# Side-chain changes in a nanobody against an SRPBCC family protein

The target, an SRPBCC family protein from Actinomycetes: MVYKLSDSVTIDGDVSSVWKTMTDVAAWATWDPHFTSCGFDGAFEVGGGGWTVNRITPGRPSHFKIVKIEEERSFTTRSPMPFGHMLIINEYRPAGDGKVTVSRTSEIYGGFAPIFPLFAKRYRTDVQFTFAALEKEAQRRAALPEVTR

The starting nanobody, numbered sequentially: QVQLQESGGGLVQPGGSLRLSCAASGFTVSTSVMGWFRQAPGKEREFVAASLSSRGITNYADSVKGRFTISTDNAKNTVYLQMNSLNSGDTAVYYCAAFLLRRGQPFPSPDNMYWGQGTQVTVSS

The predicted pose of the binder on its target:
Amino acid sequence: MVYKLSDSVTIDGDVSSVWKTMTDVAAWATWDPHFTSCGFDGAFEVGGGGWTVNRITPGRPSHFKIVKIEEERSFTTRSPMPFGHMLIINEYRPAGDGKVTVSRTSEIYGGFAPIFPLFAKRYRTDVQFTFAALEKEAQRRAALPEVTR
Amino acid sequence: QVQLQESGGGLVQPGGSLRLSCAASGFTVSTSVMGWFRQAPGKEREFVAASLSSRGITNYADSVKGRFTISTDNAKNTVYLQMNSLNSGDTAVYYCAAFLLRRGQPFPSPDNMYWGQGTQVTVSS
Repeated sequence: MVYKLSDSVTIDGDVSSVWKTMTDVAAWATWDPHFTSCGFDGAFEVGGGGWTVNRITPGRPSHFKIVKIEEERSFTTRSPMPFGHMLIINEYRPAGDGKVTVSRTSEIYGGFAPIFPLFAKRYRTDVQFTFAALEKEAQRRAALPEVTR
Repeated sequence: QVQLQESGGGLVQPGGSLRLSCAASGFTVSTSVMGWFRQAPGKEREFVAASLSSRGITNYADSVKGRFTISTDNAKNTVYLQMNSLNSGDTAVYYCAAFLLRRGQPFPSPDNMYWGQGTQVTVSS
């Protein structure tokens, strides 16, 4: 049993800048207002683990594992969910004219799947806020002298 | 203080029926996500059933669908698992679980789950 939802937006930027911003997990709390702290254990690779502390539910970290990477295109995380688990599939596609389509597909597995729709509207709103924050941070990084190609 | 107390486990013959109960205190069952898990010897704990009775939502693992029914008695703040057509694959310790829906909680977290101590169900001749 699974509940799936997807969100996307086309933002100004390039895939390399967006990818570097998103895969720098340790920096997520510096630009994504959903987190008070975050970290990643070791290299960003399949099997690697990260953690976040959400601003709204402070206290215990939420942990996730990287389960799939397609360099500069996509990565998938797996995290615990009440009564099951969740996969988040992040995708970044060039959209022409200096733009990138940013997508997040969320798959909720297990006993919480039929319950997650009660959270879906708010979750999708939060995902769009993350997309806007990502656009701003990726643009900020691209404007720095030492990160230009 | 949140407490969950399971009862109703025991020995039952194949094809038989059994009803488990989970008495809850410290929170309201009808507005919480209530569920059952089971763990057989040497196996990982697995999902069995969940409900949110205030919204009329139920969900079952495929292995128990059509045989098991989760229900609640809101006056007694108690959740049940009716188990019919039992077979040897249903032998396990059964755990009641609760996920409390909290004001201001935008995203569900396993850290908000509470567990009972478990009750043994044994299906054998």

All structures and binding outcomes here were computed, and none was measured.

## 1. Val33Glu and Met113Tyr

In the starting template, CDR1's Val33 touched target Phe83 and Ile115, while CDR3's Met113 touched target Pro82 and Phe83. For this pair, the model expected binding to fall sharply. The mutant could not be placed reliably. Burying a charge among hydrophobic residues was a plausible cause, though the tyrosine may have contributed.

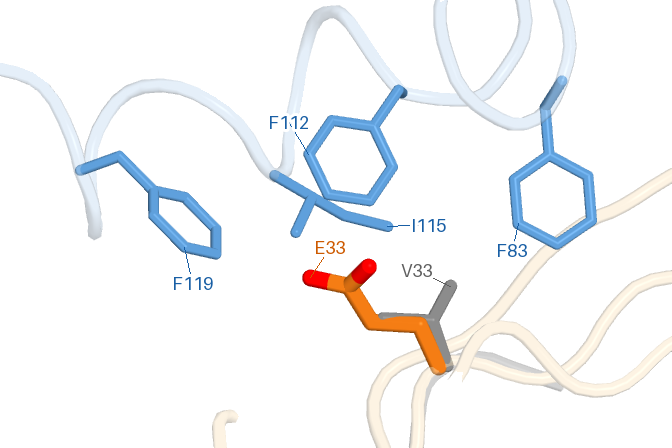
Val33Glu overlaid on the template's pose, with the old side chain gray, the new one orange, and target Phe83, Phe112, Ile115 and Phe119 blue. In every panel, a dashed line is a polar contact in that particular model; the discussion ignores those that don't recur across predictions.

## 2. Leu101Ile and Pro108Leu

In CDR3, Leu101 met target Phe119, and Pro108 nestled among target Met81, Pro82, Phe112, Phe116 and Phe119. The predicted verdict was reduced binding. No dependable pose emerged. Both replacements were hydrophobic, so shape or lost proline rigidity probably mattered.

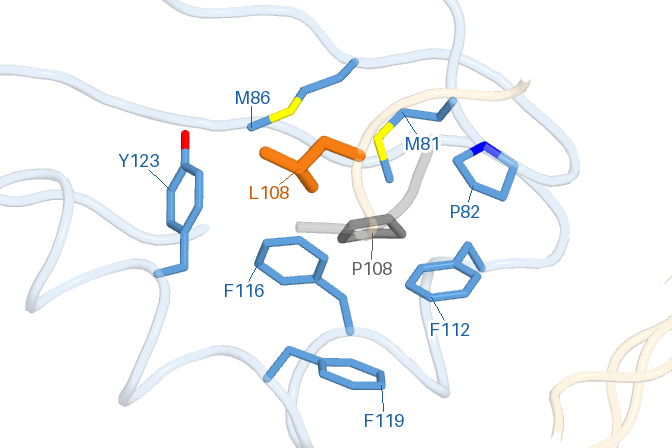
Pro108Leu among target Met81, Pro82, Phe112, Phe116 and Phe119.

## 3. Pro106Ser and Pro108Gly

Binder Pro106 rested against target Ile56, and Pro108 occupied the aromatic patch. These changes were expected to lower affinity. The pose was again uncertain, and removing both prolines may have left CDR3 too floppy.

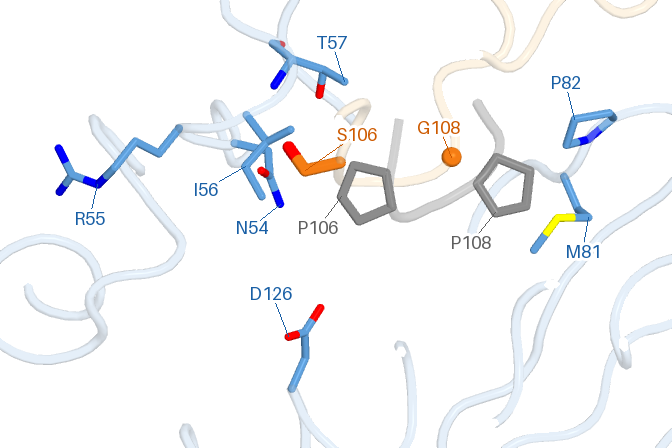
Pro106Ser and Pro108Gly overlaid on the template's pose, near target Ile56, Met81 and Pro82.

## 4. Arg55Trp and Phe99Ile

CDR2's Arg55 touched target Leu118, and CDR3's Phe99 touched target Pro82, Phe83 and Phe112. With these changes, the modelled association seemed to deteriorate. Without a trustworthy pose, neither change could be singled out.

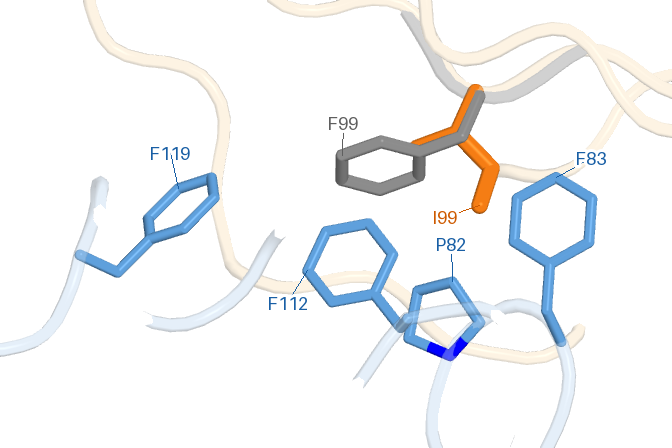
Phe99Ile overlaid on the template's pose, beside target Pro82, Phe83 and Phe112.

## 5. Asn59His and Pro110Phe

CDR2's Asn59 touched target Met1 and Pro114 and hydrogen-bonded to the target's Gly110 backbone. CDR3's Pro110 lay along target Pro80, Met81 and Pro82. Scoring suggested poorer predicted binding. His59 kept only Pro114, and Phe110 found no stable partner. Those losses apparently outweighed a new backbone hydrogen bond from binder Gln105 to target Arg122.

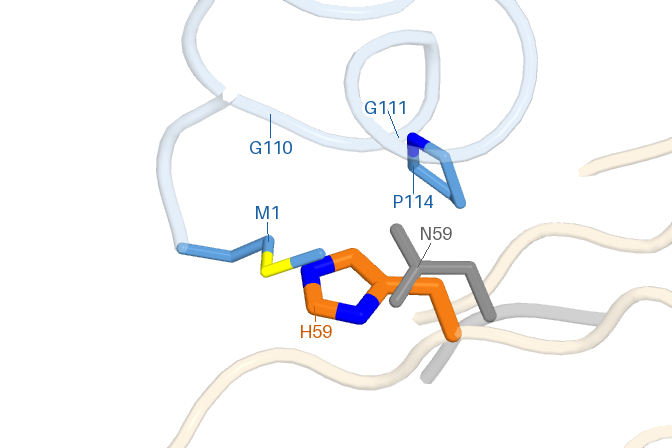
Asn59His near target Met1, Gly110 and Pro114.

## 6. Ala97Leu and Phe99Val

At the base of CDR3, Ala97 only grazed target Phe83, while Phe99 met target Pro82, Phe83 and Phe112. Here the model expected binding to rise, and this mutant became the template.

The pose shifted, bringing Leu97 against target Phe112 and Val99 against target Phe119. Binder Val33 traded target Phe83 and Ile115 for Leu118 and Phe119, and framework Phe37 gained target Phe112. Redistributing hydrophobic bulk probably seated the target's aromatic rings better, though neither change was tested alone.

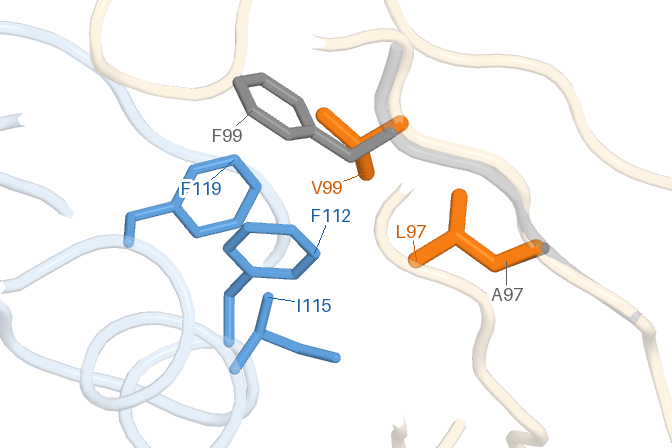
Ala97Leu and Phe99Val near target Phe112, Ile115 and Phe119, with the old binder overlaid on the new pose.

## 7. Asn59Gly and Arg103Gln

Binder Asn59 now hydrogen-bonded to the target's Pro114 backbone, and CDR3's Arg103 brushed target Ile56 and Arg122. The computed verdict was greatly reduced binding. Gly59 made no lasting contact, and Gln103 only skimmed Ile56. The missing hydrogen bond was the likelier cause, since the histidine mutant had also lacked one.

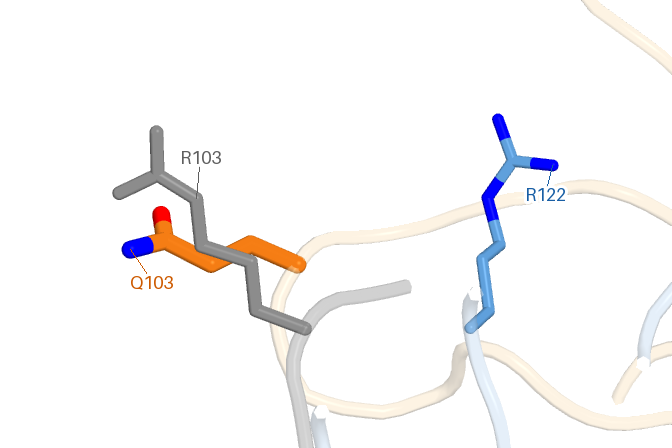
Arg103Gln near target Arg122.

## 8. Arg102Thr and Phe107Leu

In CDR3, Arg102's backbone hydrogen-bonded to target Arg122, and Phe107 sat against target Met86, Phe116 and Tyr123. This pair was expected to raise affinity and was carried into the template.

Leu107 kept the same partners, while Thr102 lost the bond and only brushed target Ile56 and Arg122. Binder Gln105 gained contact with target Asn54 and a hydrogen bond to target Thr57, and binder Ala50 reached target Ile115. Smaller side chains may have let the loop settle, and removing a positive charge near Arg122 may have helped too.

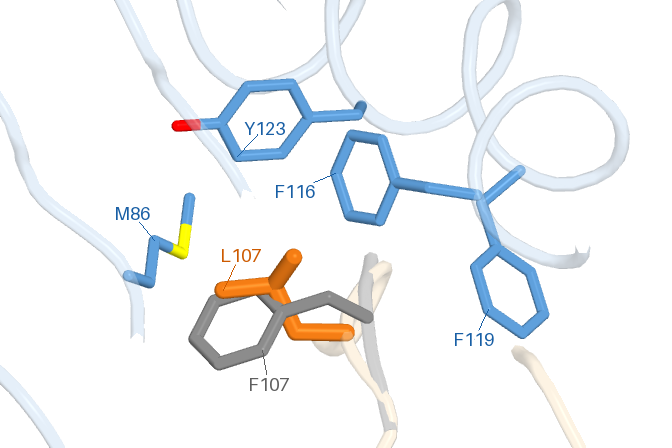
Phe107Leu against target Met86, Phe116 and Tyr123.

## 9. Ala50Tyr and Asp111Glu

CDR2's Ala50 touched target Ile115 and Leu118, while CDR3's Asp111 skimmed target Thr57, Gly59 and Arg60. With these changes, the modelled association seemed to deteriorate badly. Tyr50 kept alanine's partners, and Glu111 added hydrogen bonds with target Arg60 and Ser62. However, binder Asn59 lost its bond to target Pro114, suggesting that the tyrosine wedged CDR2 away from the helix.

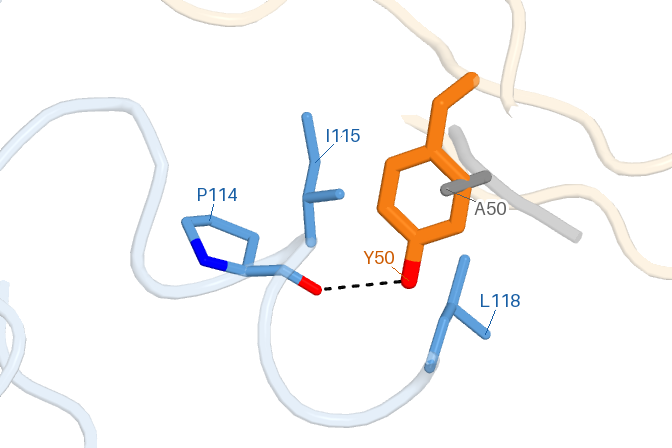
Ala50Tyr beside target Pro114, Ile115 and Leu118.

## 10. Gly104Ser and Pro106Ile

In CDR3, Gly104's backbone hydrogen-bonded to target Asn54, and Pro106 now lay against target Arg122, Tyr123 and Asp126. Scoring pointed to weaker predicted binding. Ser104 still bonded to Asn54 and added target Ile56, and Ile106 kept proline's partners, but binder Gln105 lost Asn54. Glycine and proline probably held a turn that the replacements distorted.

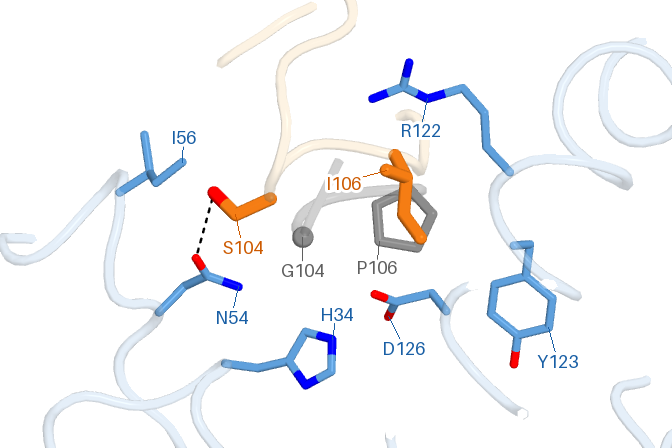
Gly104Ser and Pro106Ile near target Asn54, Ile56, Arg122, Tyr123 and Asp126.

## 11. Leu97Val and Gly104Arg

Binder Leu97 touched target Phe112, and Gly104 bonded to target Asn54. For this mutant, the model expected a steep fall in binding. Val97 appeared too short to reach Phe112. Arg104 met target Ile56 without the Asn54 bond, and binder Gln105 lost Asn54 and its hydrogen bond to target Thr57. Both changes could have hurt.

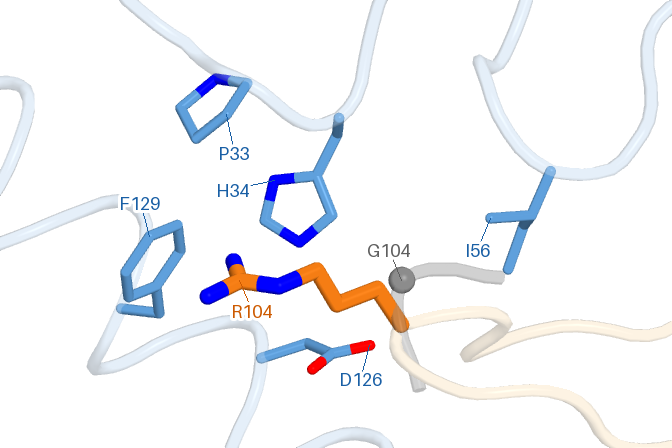
Gly104Arg near target His34, Ile56 and Asp126.

## 12. Ala50Val and Gly104Tyr

Binder Ala50 faced target Ile115 and Leu118, and Gly104 faced target Asn54. The predicted verdict was much weaker binding. Val50 kept its neighbors, yet binder Asn59 again lost its hydrogen bond. Tyr104 touched target Ile56, while both it and binder Gln105 lost Asn54. Even valine may have crowded position 50, though the tyrosine confounded that reading.

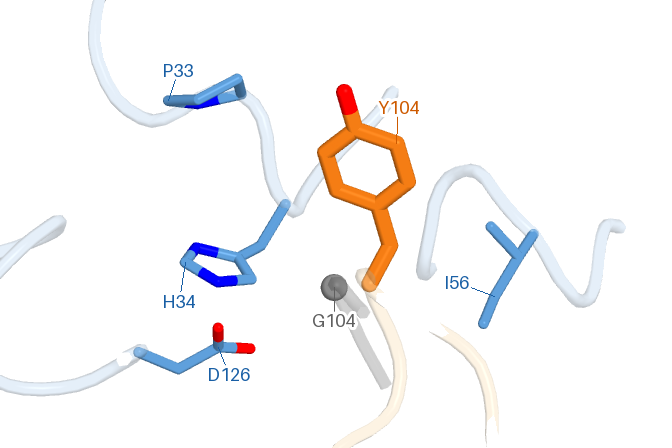
Gly104Tyr near target Pro33, His34 and Ile56.

## 13. Leu52Trp and Thr102Trp

CDR2's Leu52 grazed target Leu118, and CDR3's Thr102 grazed target Ile56 and Arg122. These changes were expected to lower affinity greatly. Trp52 pressed against Leu118 and Arg122, while Trp102 found no steady partner. Despite new CDR3 hydrogen bonds, binder Val33 and Ala50 both lost Leu118, so the added bulk probably disturbed the fit along that helix.

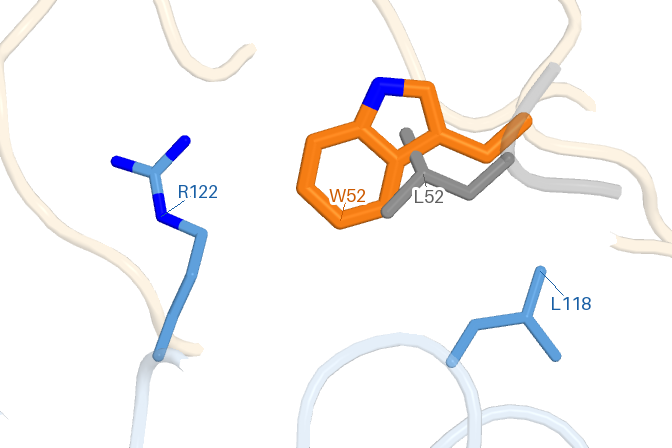
Leu52Trp against target Leu118 and Arg122.

## 14. Gln105Leu and Pro106Val

Binder Gln105 touched target Asn54, Ile56 and Thr57, hydrogen-bonding to the last, and Pro106 met target Arg122, Tyr123 and Asp126. With this pair, the computed association seemed to weaken. Leu105 lost Asn54 and could not supply the hydrogen bond. Val106 kept proline's partners but lacked its ring, so either lost polarity or a looser turn could have been responsible.

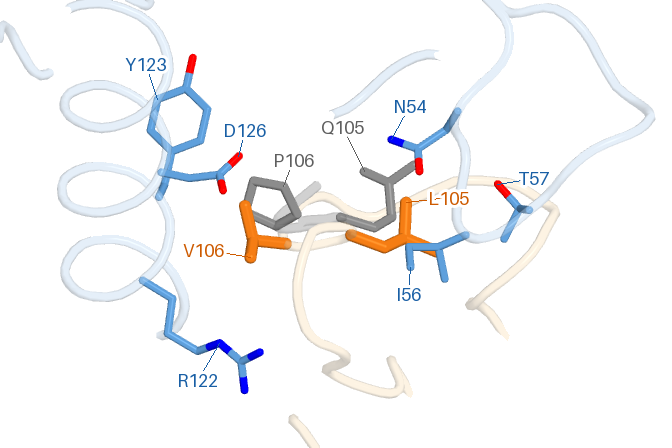
Gln105Leu and Pro106Val near target Asn54, Ile56, Thr57, Arg122 and Tyr123.

## 15. Ala50Trp and Gly104Thr

Binder Ala50 sat against target Ile115 and Leu118, and Gly104 bonded to target Asn54. Scoring suggested far poorer predicted binding. Trp50 added a hydrogen bond to the target's Pro114 backbone, and binder Asp111 formed a salt bridge with target Arg60. But Thr104 lost the Asn54 bond, and binder Val33 lost target Phe119. The new contacts apparently could not offset crowding at these small residues.

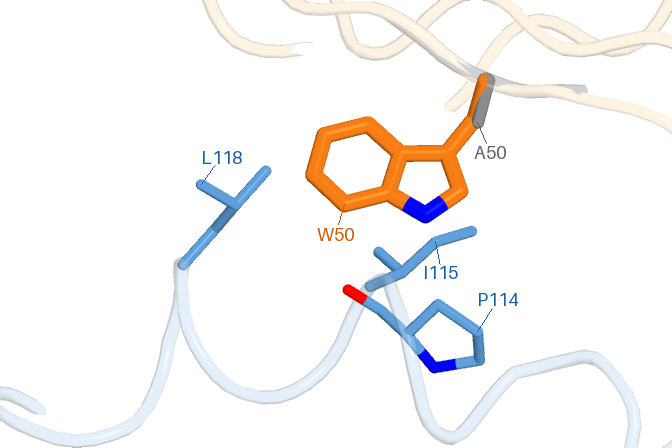
Ala50Trp beside target Pro114, Ile115 and Leu118, with the old binder overlaid on the new pose.

## 16. Ile57Leu and Ser109Tyr

CDR2's Ile57 touched target Leu118, and CDR3's Ser109 brushed target Thr57. For these changes, the model expected binding to drop. Leu57 kept Leu118, and Tyr109 only skimmed target Ser62. Binder Ala50 lost Leu118 and Gln105 sat less snugly against Thr57, hinting that both loops had been nudged.

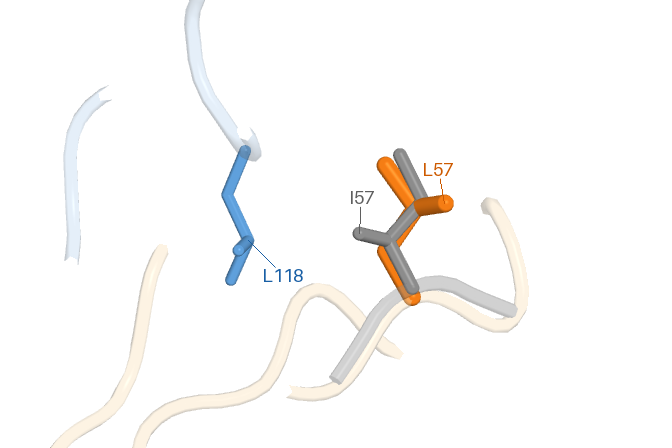
Ile57Leu beside target Leu118.

## What this target wants from a binder

The best design was mutant 8, carrying Ala97Leu, Phe99Val, Arg102Thr and Phe107Leu, with a confidently modelled interface and far better predicted binding than the start.

Its sequence: QVQLQESGGGLVQPGGSLRLSCAASGFTVSTSVMGWFRQAPGKEREFVAASLSSRGITNYADSVKGRFTISTDNAKNTVYLQMNSLNSGDTAVYYCLAVLLTRGQPLPSPDNMYWGQGTQVTVSS

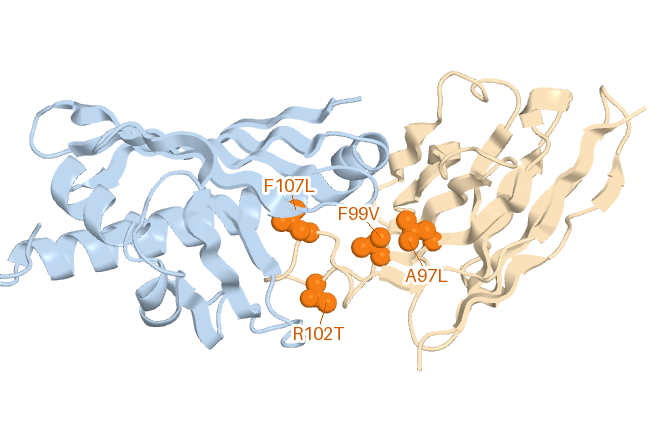
The final complex, with the target pale blue, the binder pale orange and the changed side chains as orange spheres.

The predictions favored hydrophobic side chains of moderate size against the target's Phe112 and the helical stretch from Pro114 to Tyr123. Binder Val33, Leu97, Val99, Leu101, Leu107 and Pro108 filled that role, while framework Phe37, Arg45 and Trp115 covered target Phe83.

At the edges, they favored hydrogen-bonding partners: binder Asn59 for the target's Pro114 backbone, Gly104's backbone for target Asn54, and Gln105 for target Thr57.

They disfavored enlarging binder Ala50 or Gly104, replacing Pro106 or Pro108, putting a charge at position 33, and adding large aromatics around the rim. Because every mutant carried paired changes, these preferences remain inferences, best supported at positions that were changed repeatedly.